# Tuning a minibinder against ribosomal protein uS8

The target is uS8, an RNA-binding protein of the small ribosomal subunit, from Bradyrhizobium sp.

Target sequence: MSTHDPISDLITRIRNAQMRSKSKVTTPGSKMRASVLEVLKSEGYIRGYATLEHPSGRSEIEIELKYFDGEPVIREIERVSKPGRRVYTSVKNLPRVNNGLGISVLSTPKGIMADHSARDANVGGEVLFTVF

Starting minibinder, 88 residues: MKESTVKRILRDVVLQMAEQDDEIKDPEAIIEAVEIEELSKIVEKNEDDPMGLMVEIYKILKALNVPQPRLLARFIGERLMKEIKRER

Structure prediction before any mutation:
């Protein structure tokens, strides 16, 4: 498990849990992970998430996964920008995922947001991953 | 496909999504806002183009400012495609 790329780790945990039809999956807590999960929740890809605080001071996030008609709502989730190869884009060059039916999740100066939100805010940023 | 079937599929998907997602607060408002005649014409025009069907449904839902229009469009489109295939 790679801890130098927490977004890849999160994506892998979600993908693996969905392949096994689990209702929930955990990930280490962090502000970045919570921000990413908030985008996924608001876009409807997960049912929700909750931060769990341990007595040690460590936090975890429990993610409630979402299924429709017995299939995972997240059909594809792919890392784009990686620590060894960052990918940035302007609003002008922001590609559409699956003809607009999927999303890109970006890290921008105005926060982590979906591509349509970044377009509305007229900001570019680092393309973290895509979802369909 | 009959307009009544199109409306039933729309209703079923929207209600099912609302059961799973509290961001969909008023599913009946969504169902009533969608013009069934318009949706039915989109179905007829895209019987052989599942992606095109979903894109056109997405445009309707986005114009109505409904929550989660991408996922609603996908699930409505997928059920409509299943019904198209059943009728063949």
């Amino acid at each position: 498990m790679s801890t130098h790329d927490p977004i890849s780790d999160l994506i892998t945990r979600i993908r693996n849990a969905q392949m096994r039809s689990k209702s929930k999956v955990t990930t280490p807590g962090s502000k970045m992970r919570a921000s990413v999960l908030e985008v996924l929740k608001s876009e409807g890809y997960i049912r929700g998430y909750a931060t769990l605080e341990h007595p040690s001071g460590r936090s975890e996030i429990e993610i409630e996964l979402k299924y429709f008609d017995g299939e995972p709502v997240i059909r594809e989730i792919e890392r784009v920008s990686k620590p060894g190869r960052r990918v940035y884009t302007s609003v002008k060059n922001l590609p559409r995922v699956n003809n607009g039916l999927g999303i890109s999740v970006l890290s921008t100066p105005k926060g982590i947001m979906a591509d349509h939100s970044a377009r509305d805010a007229n900001v570019g940023g680092e393309v973290l991953f895509t979802v369909f | 496909m009959k307009e009544s079937t199109v409306k039933r599929i729309l209703r079923d998907v929207v209600l099912q999504m609302a059961e799973q997602d509290d961001e969909i607060k008023d599913p009946e408002a969504i169902i009533e806002a969608v013009e069934i005649e318009e949706l039915s014409k989109i179905v007829e025009k895209n019987e052989d183009d599942p992606m095109g069907l979903m894109v056109e449904i997405y445009k309707i839902l986005k114009a109505l400012n409904v929550p989660q229009p991408r996922l609603l469009a996908r699930f409505i489109g997928e059920r409509l495609m299943k019904e198209i295939k059943r009728e063949r």

The site combines hydrophobic loop residues, target Phe68 and Leu101, with the charges of target Glu43, Lys66, Asp69 and Arg75. The binder meets it with helices 1, 4 and 5 and nearby loops. Below, residues belong to the binder unless assigned to the target.

Every structure and every effect on binding described here is computed rather than measured.

## p.Met17Asn + p.Glu56Ala + p.Leu71Pro

What happens when three helices change at once?

Prediction: The variant scores above the start and becomes the working design. Met17 lay against target Phe68, whereas Asn17 hydrogen-bonds to target Lys66, and Val13 now meets the ring. Pro71 keeps leucine's contacts with target Gly44 and Tyr45 but loses target Val73. Position 56 has no steady target contact in either form. No single substitution can take the credit.

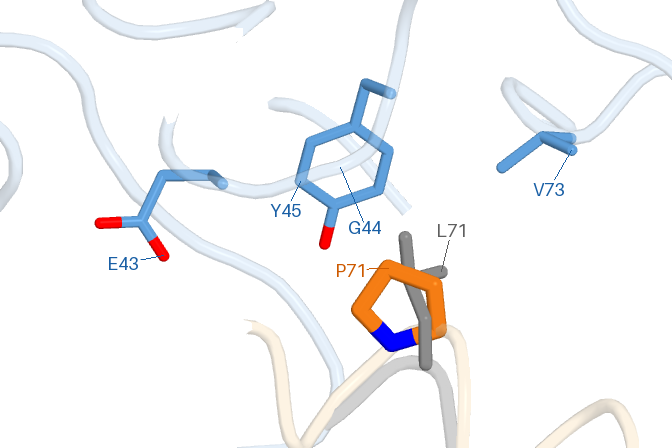
The p.Leu71Pro substitution, with the old side chain gray, the new one orange, and target Gly44, Tyr45 and Val73 blue. Here and below, any dashes link polar atoms that lie close in one sampled model; the discussion ignores those that don't recur across predictions.

## p.Asp22Pro + p.Tyr58Phe + p.Phe75Leu

How does a loop proline fare alongside two trimmed aromatics?

Prediction: It slightly outperforms the working design in silico, and all three substitutions carry forward. Phe58 rests on target Leu101 as tyrosine did, suggesting that this contact needs no hydroxyl. Leu75 retains target Phe68 but gives up target Val73, while Pro22 only grazes target Arg47.

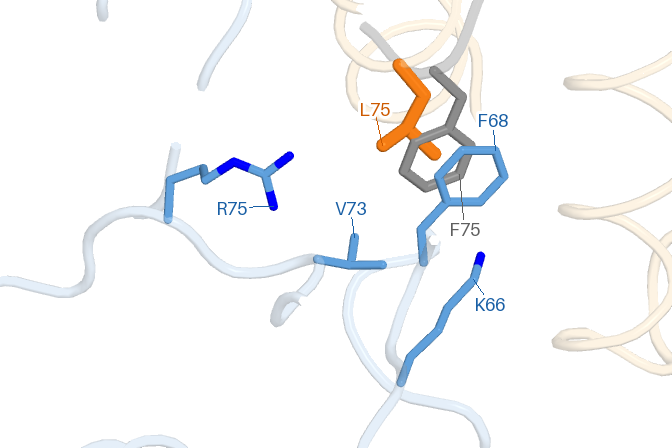
The p.Phe75Leu substitution near target Phe68 and Val73.

## p.Asp21Ser + p.Gln68Asn + p.Arg74Leu

What follows from removing two charges and shortening an amide?

Prediction: The combination scores below the working design and is dropped. Ser21 replaces a salt bridge to target Lys66 with a hydrogen bond. Asn68 loses glutamine's bond to the backbone of target Lys41, and Leu74 cannot make arginine's bond to the backbone of target Val73. New hydrophobic contact with target Leu101 may not repay these polar losses.

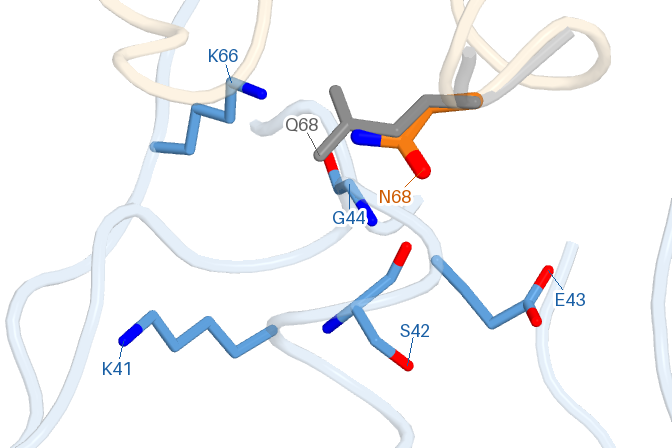
The p.Gln68Asn substitution beside target Lys41, Glu43 and Gly44.

## p.Phe58Ser + p.Arg70Leu + p.Arg74Tyr

What if two helix 5 arginines become neutral while position 58 shrinks?

Prediction: The changes are predicted to destabilize the complex and are not kept. Arg70 formed a salt bridge with target Glu43 and hydrogen bonds with target His116 and the target Gly100 backbone, none of which leucine's side chain can supply. Tyr74 loses the bond to target Val73, and little Ser58 scarcely reaches target Leu101.

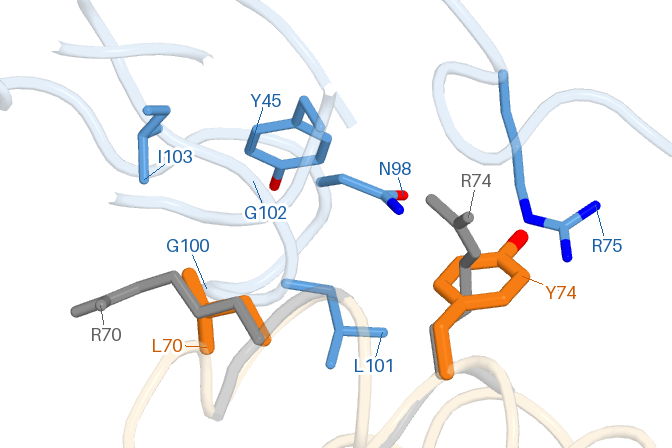
The p.Arg70Leu + p.Arg74Tyr substitutions among target Arg75, Gly100, Leu101 and Ile103.

## p.Arg70His + p.Ala73Val

How does histidine do at position 70, with a valine nearby?

Prediction: This pair underperforms in silico, so the working design stands. His70 stays against target Leu101 and Ile103 but lacks arginine's salt bridge and hydrogen bonds, plausibly because it is shorter and mostly uncharged. Val73 adds only a glancing contact with target Leu101.

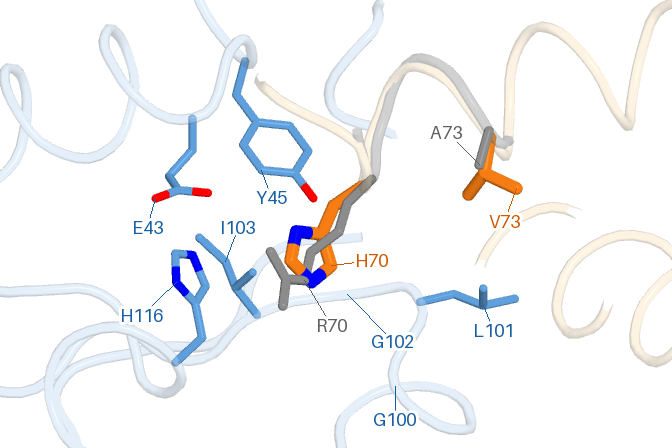
The p.Arg70His + p.Ala73Val substitutions with target Glu43, Leu101, Ile103 and His116.

## p.Gln16Glu + p.Pro71Leu

What does an acid at position 16 do when leucine returns to 71?

Prediction: The pair is predicted to be tolerated, scoring about the same, and is not adopted. Glu16 still touches target Phe68, but its hydrogen bond to target Asp69 gives way to neighboring negative charges. Leu71 trades target Tyr45 for target Val73. The effects may be small, or they may cancel.

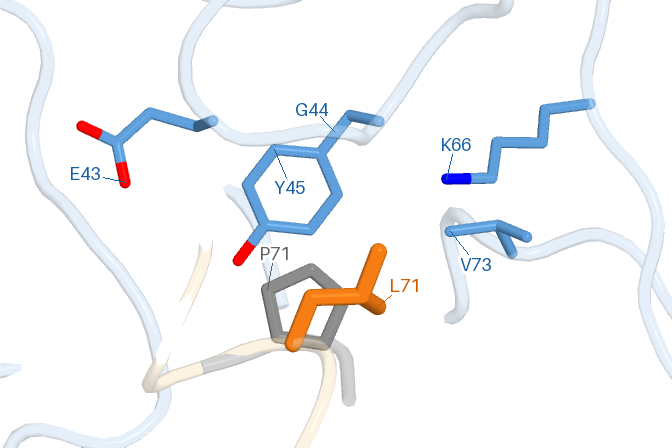
The p.Pro71Leu substitution near target Gly44, Tyr45 and Val73.

## p.Glu23Gln + p.Glu78Asp + p.Arg79Asn

What comes of altering three salt-bridging residues?

Prediction: The variant scores level with the working design, which stays. Gln23 swaps a salt bridge with target Lys41 for a bond to its backbone. Asp78 still pairs with target Arg75, while Asn79 loses the bridge to target Asp69. The bridges from positions 23 and 79 therefore seem dispensable.

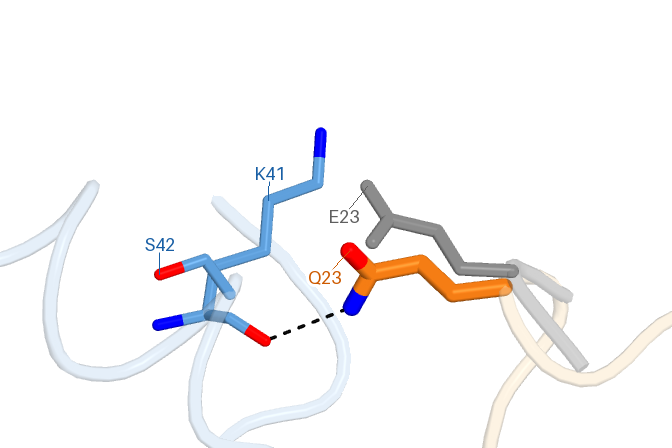
The p.Glu23Gln substitution beside target Lys41 and Ser42.

## p.Asp21Ser + p.Ile76Leu

How does Ser21 fare when paired with a change in helix 5?

Prediction: The pair is predicted to be advantageous and joins the working design. Ser21 again hydrogen-bonds to target Lys66 in place of a salt bridge, and neither residue at 76 steadily touches the target. These contacts do not readily explain the gain. It does suggest that the earlier Ser21 variant suffered from its changes at 68 or 74.

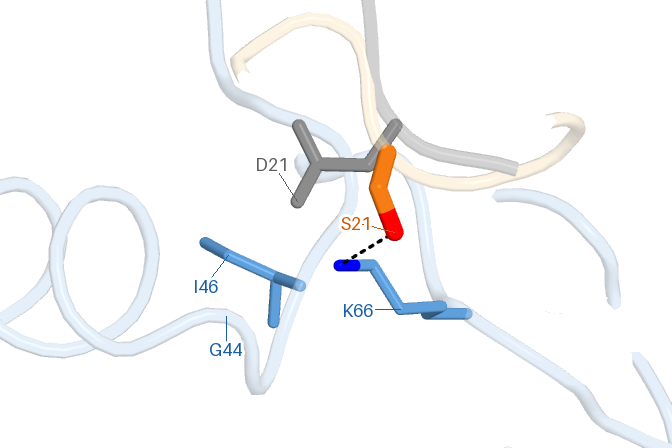
The p.Asp21Ser substitution near target Gly44, Ile46 and Lys66.

## p.Gln16Asp + p.Arg74Gln + p.Glu78Tyr

What happens when charges are rearranged across helices 1 and 5?

Prediction: The result scores below the working design and is set aside. Asp16 loses contact with target Phe68 and the hydrogen bonds to target Asp69, leaving acid beside acid. Gln74 relieves a like-charge pairing with target Arg75 and hydrogen-bonds to it, but releases the target Val73 backbone. Tyr78 forfeits the salt bridge to target Arg75. The losses apparently outweigh the relief.

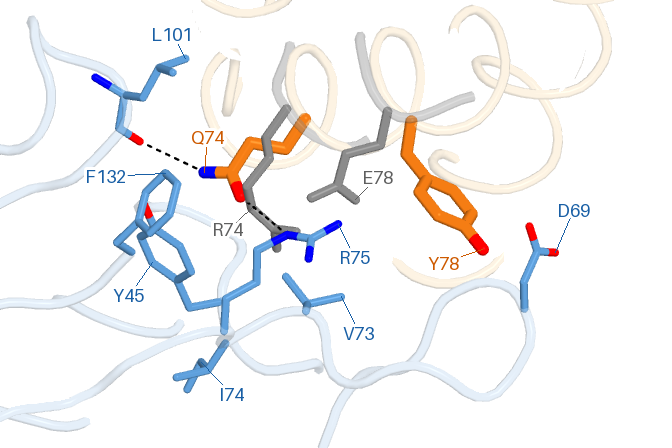
The p.Arg74Gln + p.Glu78Tyr substitutions with target Asp69, Val73, Arg75 and Phe132.

## p.Val13Met + p.Leu75Ile + p.Arg79Leu

How does a different set of hydrophobic side chains perform?

Prediction: It scores about the same, leaving the working design unchanged. Ile75 sits against target Phe68 as leucine did, whereas Met13 makes lighter contact with that ring than valine. Leu79 cannot form the bridge to target Asp69, again suggesting that this pairing is optional.

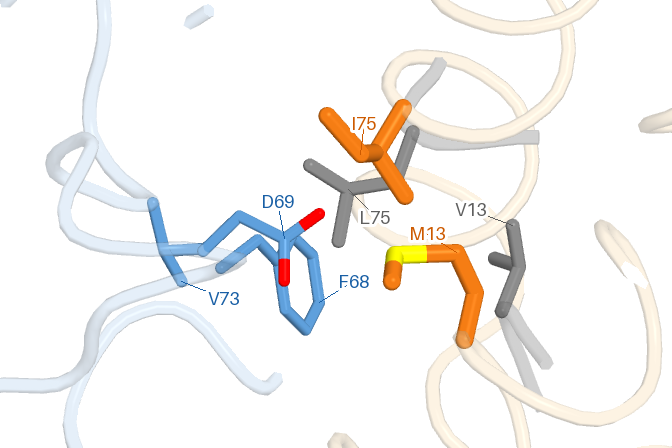
The p.Val13Met + p.Leu75Ile substitutions around target Phe68, Asp69 and Val73.

## p.Gln16Asn + p.Gln68Val + p.Arg74Phe

What if position 16 shortens while 68 and 74 turn nonpolar?

Prediction: The variant scores far below the working design and is discarded. Asn16 and Val68 have no steady target contact, abandoning the glutamines' hydrogen bonds to target Asp69, Lys41 and Ser42. Phe74 lies against target Arg75, Leu101 and Phe132 but cannot bond to target Val73. Losing backbone hydrogen bonds at several places together may explain the size of the drop.

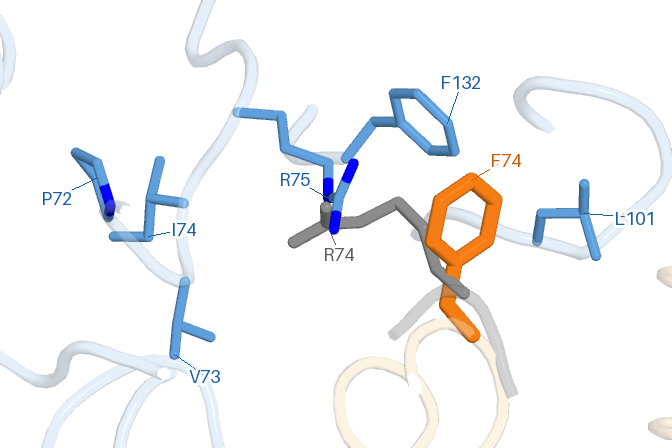
The p.Arg74Phe substitution among target Val73, Arg75, Leu101 and Phe132.

## p.Asn17His + p.Gln68Asn

What is the effect of two exchanges that stay polar?

Prediction: Together they are predicted to be damaging, and neither is kept. His17 makes fuller contact with target Phe68. Asn68 holds the backbone of target Ser42 but loses that of target Lys41, and nearby Arg70 loses its salt bridge to target Glu43. Disruption of this polar cluster is a possible cause.

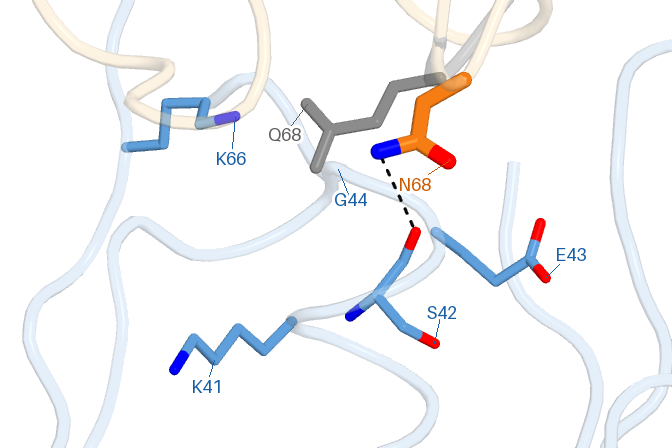
The p.Gln68Asn substitution alongside target Lys41, Ser42 and Glu43.

## p.Ser21Gln + p.Leu75Tyr

How do larger side chains fare at 21 and 75?

Prediction: They underperform in silico, and the working design remains. Gln21 loses serine's hydrogen bond to target Lys66. Tyr75 reaches target Val73 as well as target Phe68, but Val13 loses that ring and Gln16 its bond to the target Asp69 backbone. The pair may shift how helix 1 sits.

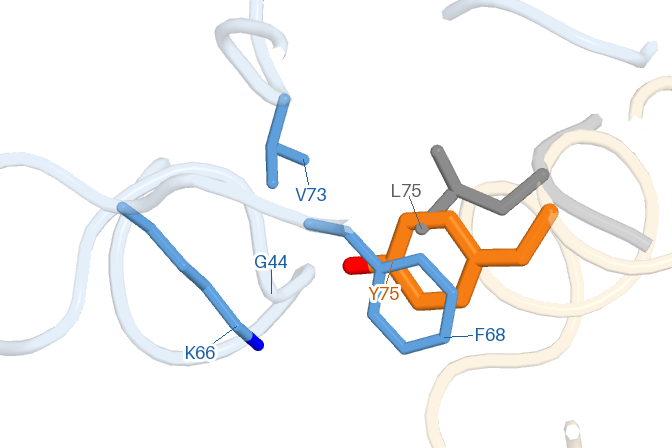
The p.Leu75Tyr substitution near target Lys66, Phe68 and Val73.

## p.Asn17Leu + p.Gln68His + p.Arg79Val

What does histidine at 68 do alongside two nonpolar replacements?

Prediction: The set is predicted to be tolerated, with no clear gain, and is not carried forward. Leu17 only brushes the target, and Val79 exchanges its salt bridge for contact with target Phe68. His68 bonds to the backbone of target Ser42 but not target Lys41, like Asn68 before it, so the contacts at 68 alone do not explain their different outcomes.

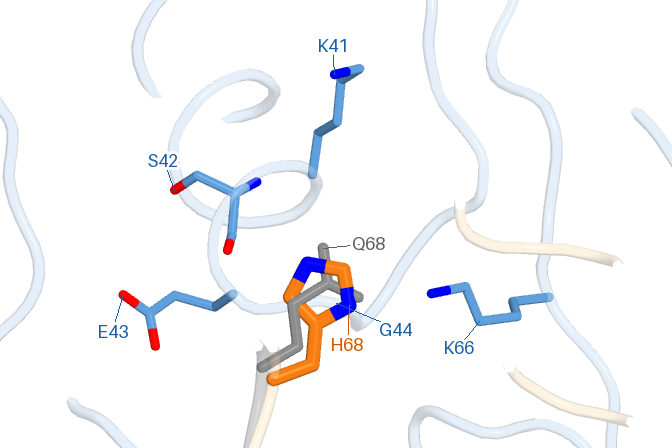
The p.Gln68His substitution beside target Ser42, Glu43 and Gly44.

## The resulting design

The best design overall carries p.Met17Asn + p.Asp21Ser + p.Asp22Pro + p.Glu56Ala + p.Tyr58Phe + p.Leu71Pro + p.Phe75Leu + p.Ile76Leu. It scores far above the start, and its interface is predicted with confidence.

Final sequence: MKESTVKRILRDVVLQNAEQSPEIKDPEAIIEAVEIEELSKIVEKNEDDPMGLMVAIFKILKALNVPQPRPLARLLGERLMKEIKRER

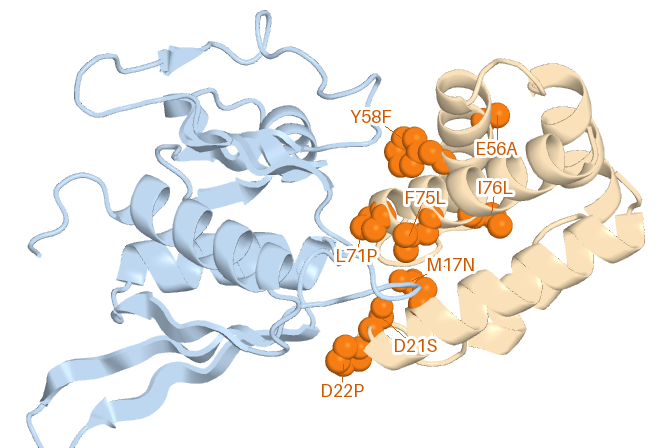
The whole final complex, with the target pale blue, the binder pale orange and side chains that differ from the start as orange spheres.

## What uS8 wants from a binder

The predictions favor hydrophobic contacts supported by hydrogen bonds to the target's backbone. Met51, Met54, Val55 and Phe58 gather around target Leu101, while Val13, Gln16 and Leu75 cover target Phe68.

Among polar residues, they favor arginine at 70, reaching target Glu43, Gly100 and His116, and at 74, bonding to target Val73 despite a nearby positive charge. Every variant replacing either arginine scores lower. Glutamine suits 16 and 68, although glutamate and histidine, respectively, appear tolerated. Serine at 21 faces target Lys66, and either acid at 78 pairs with target Arg75. Position 79 accepts varied side chains.

The predictions argue against shortening 16, putting asparagine or valine at 68, shrinking 58 to serine, or combining Gln21 with Tyr75. Because every variant changes several residues, each of these preferences is an inference from combinations.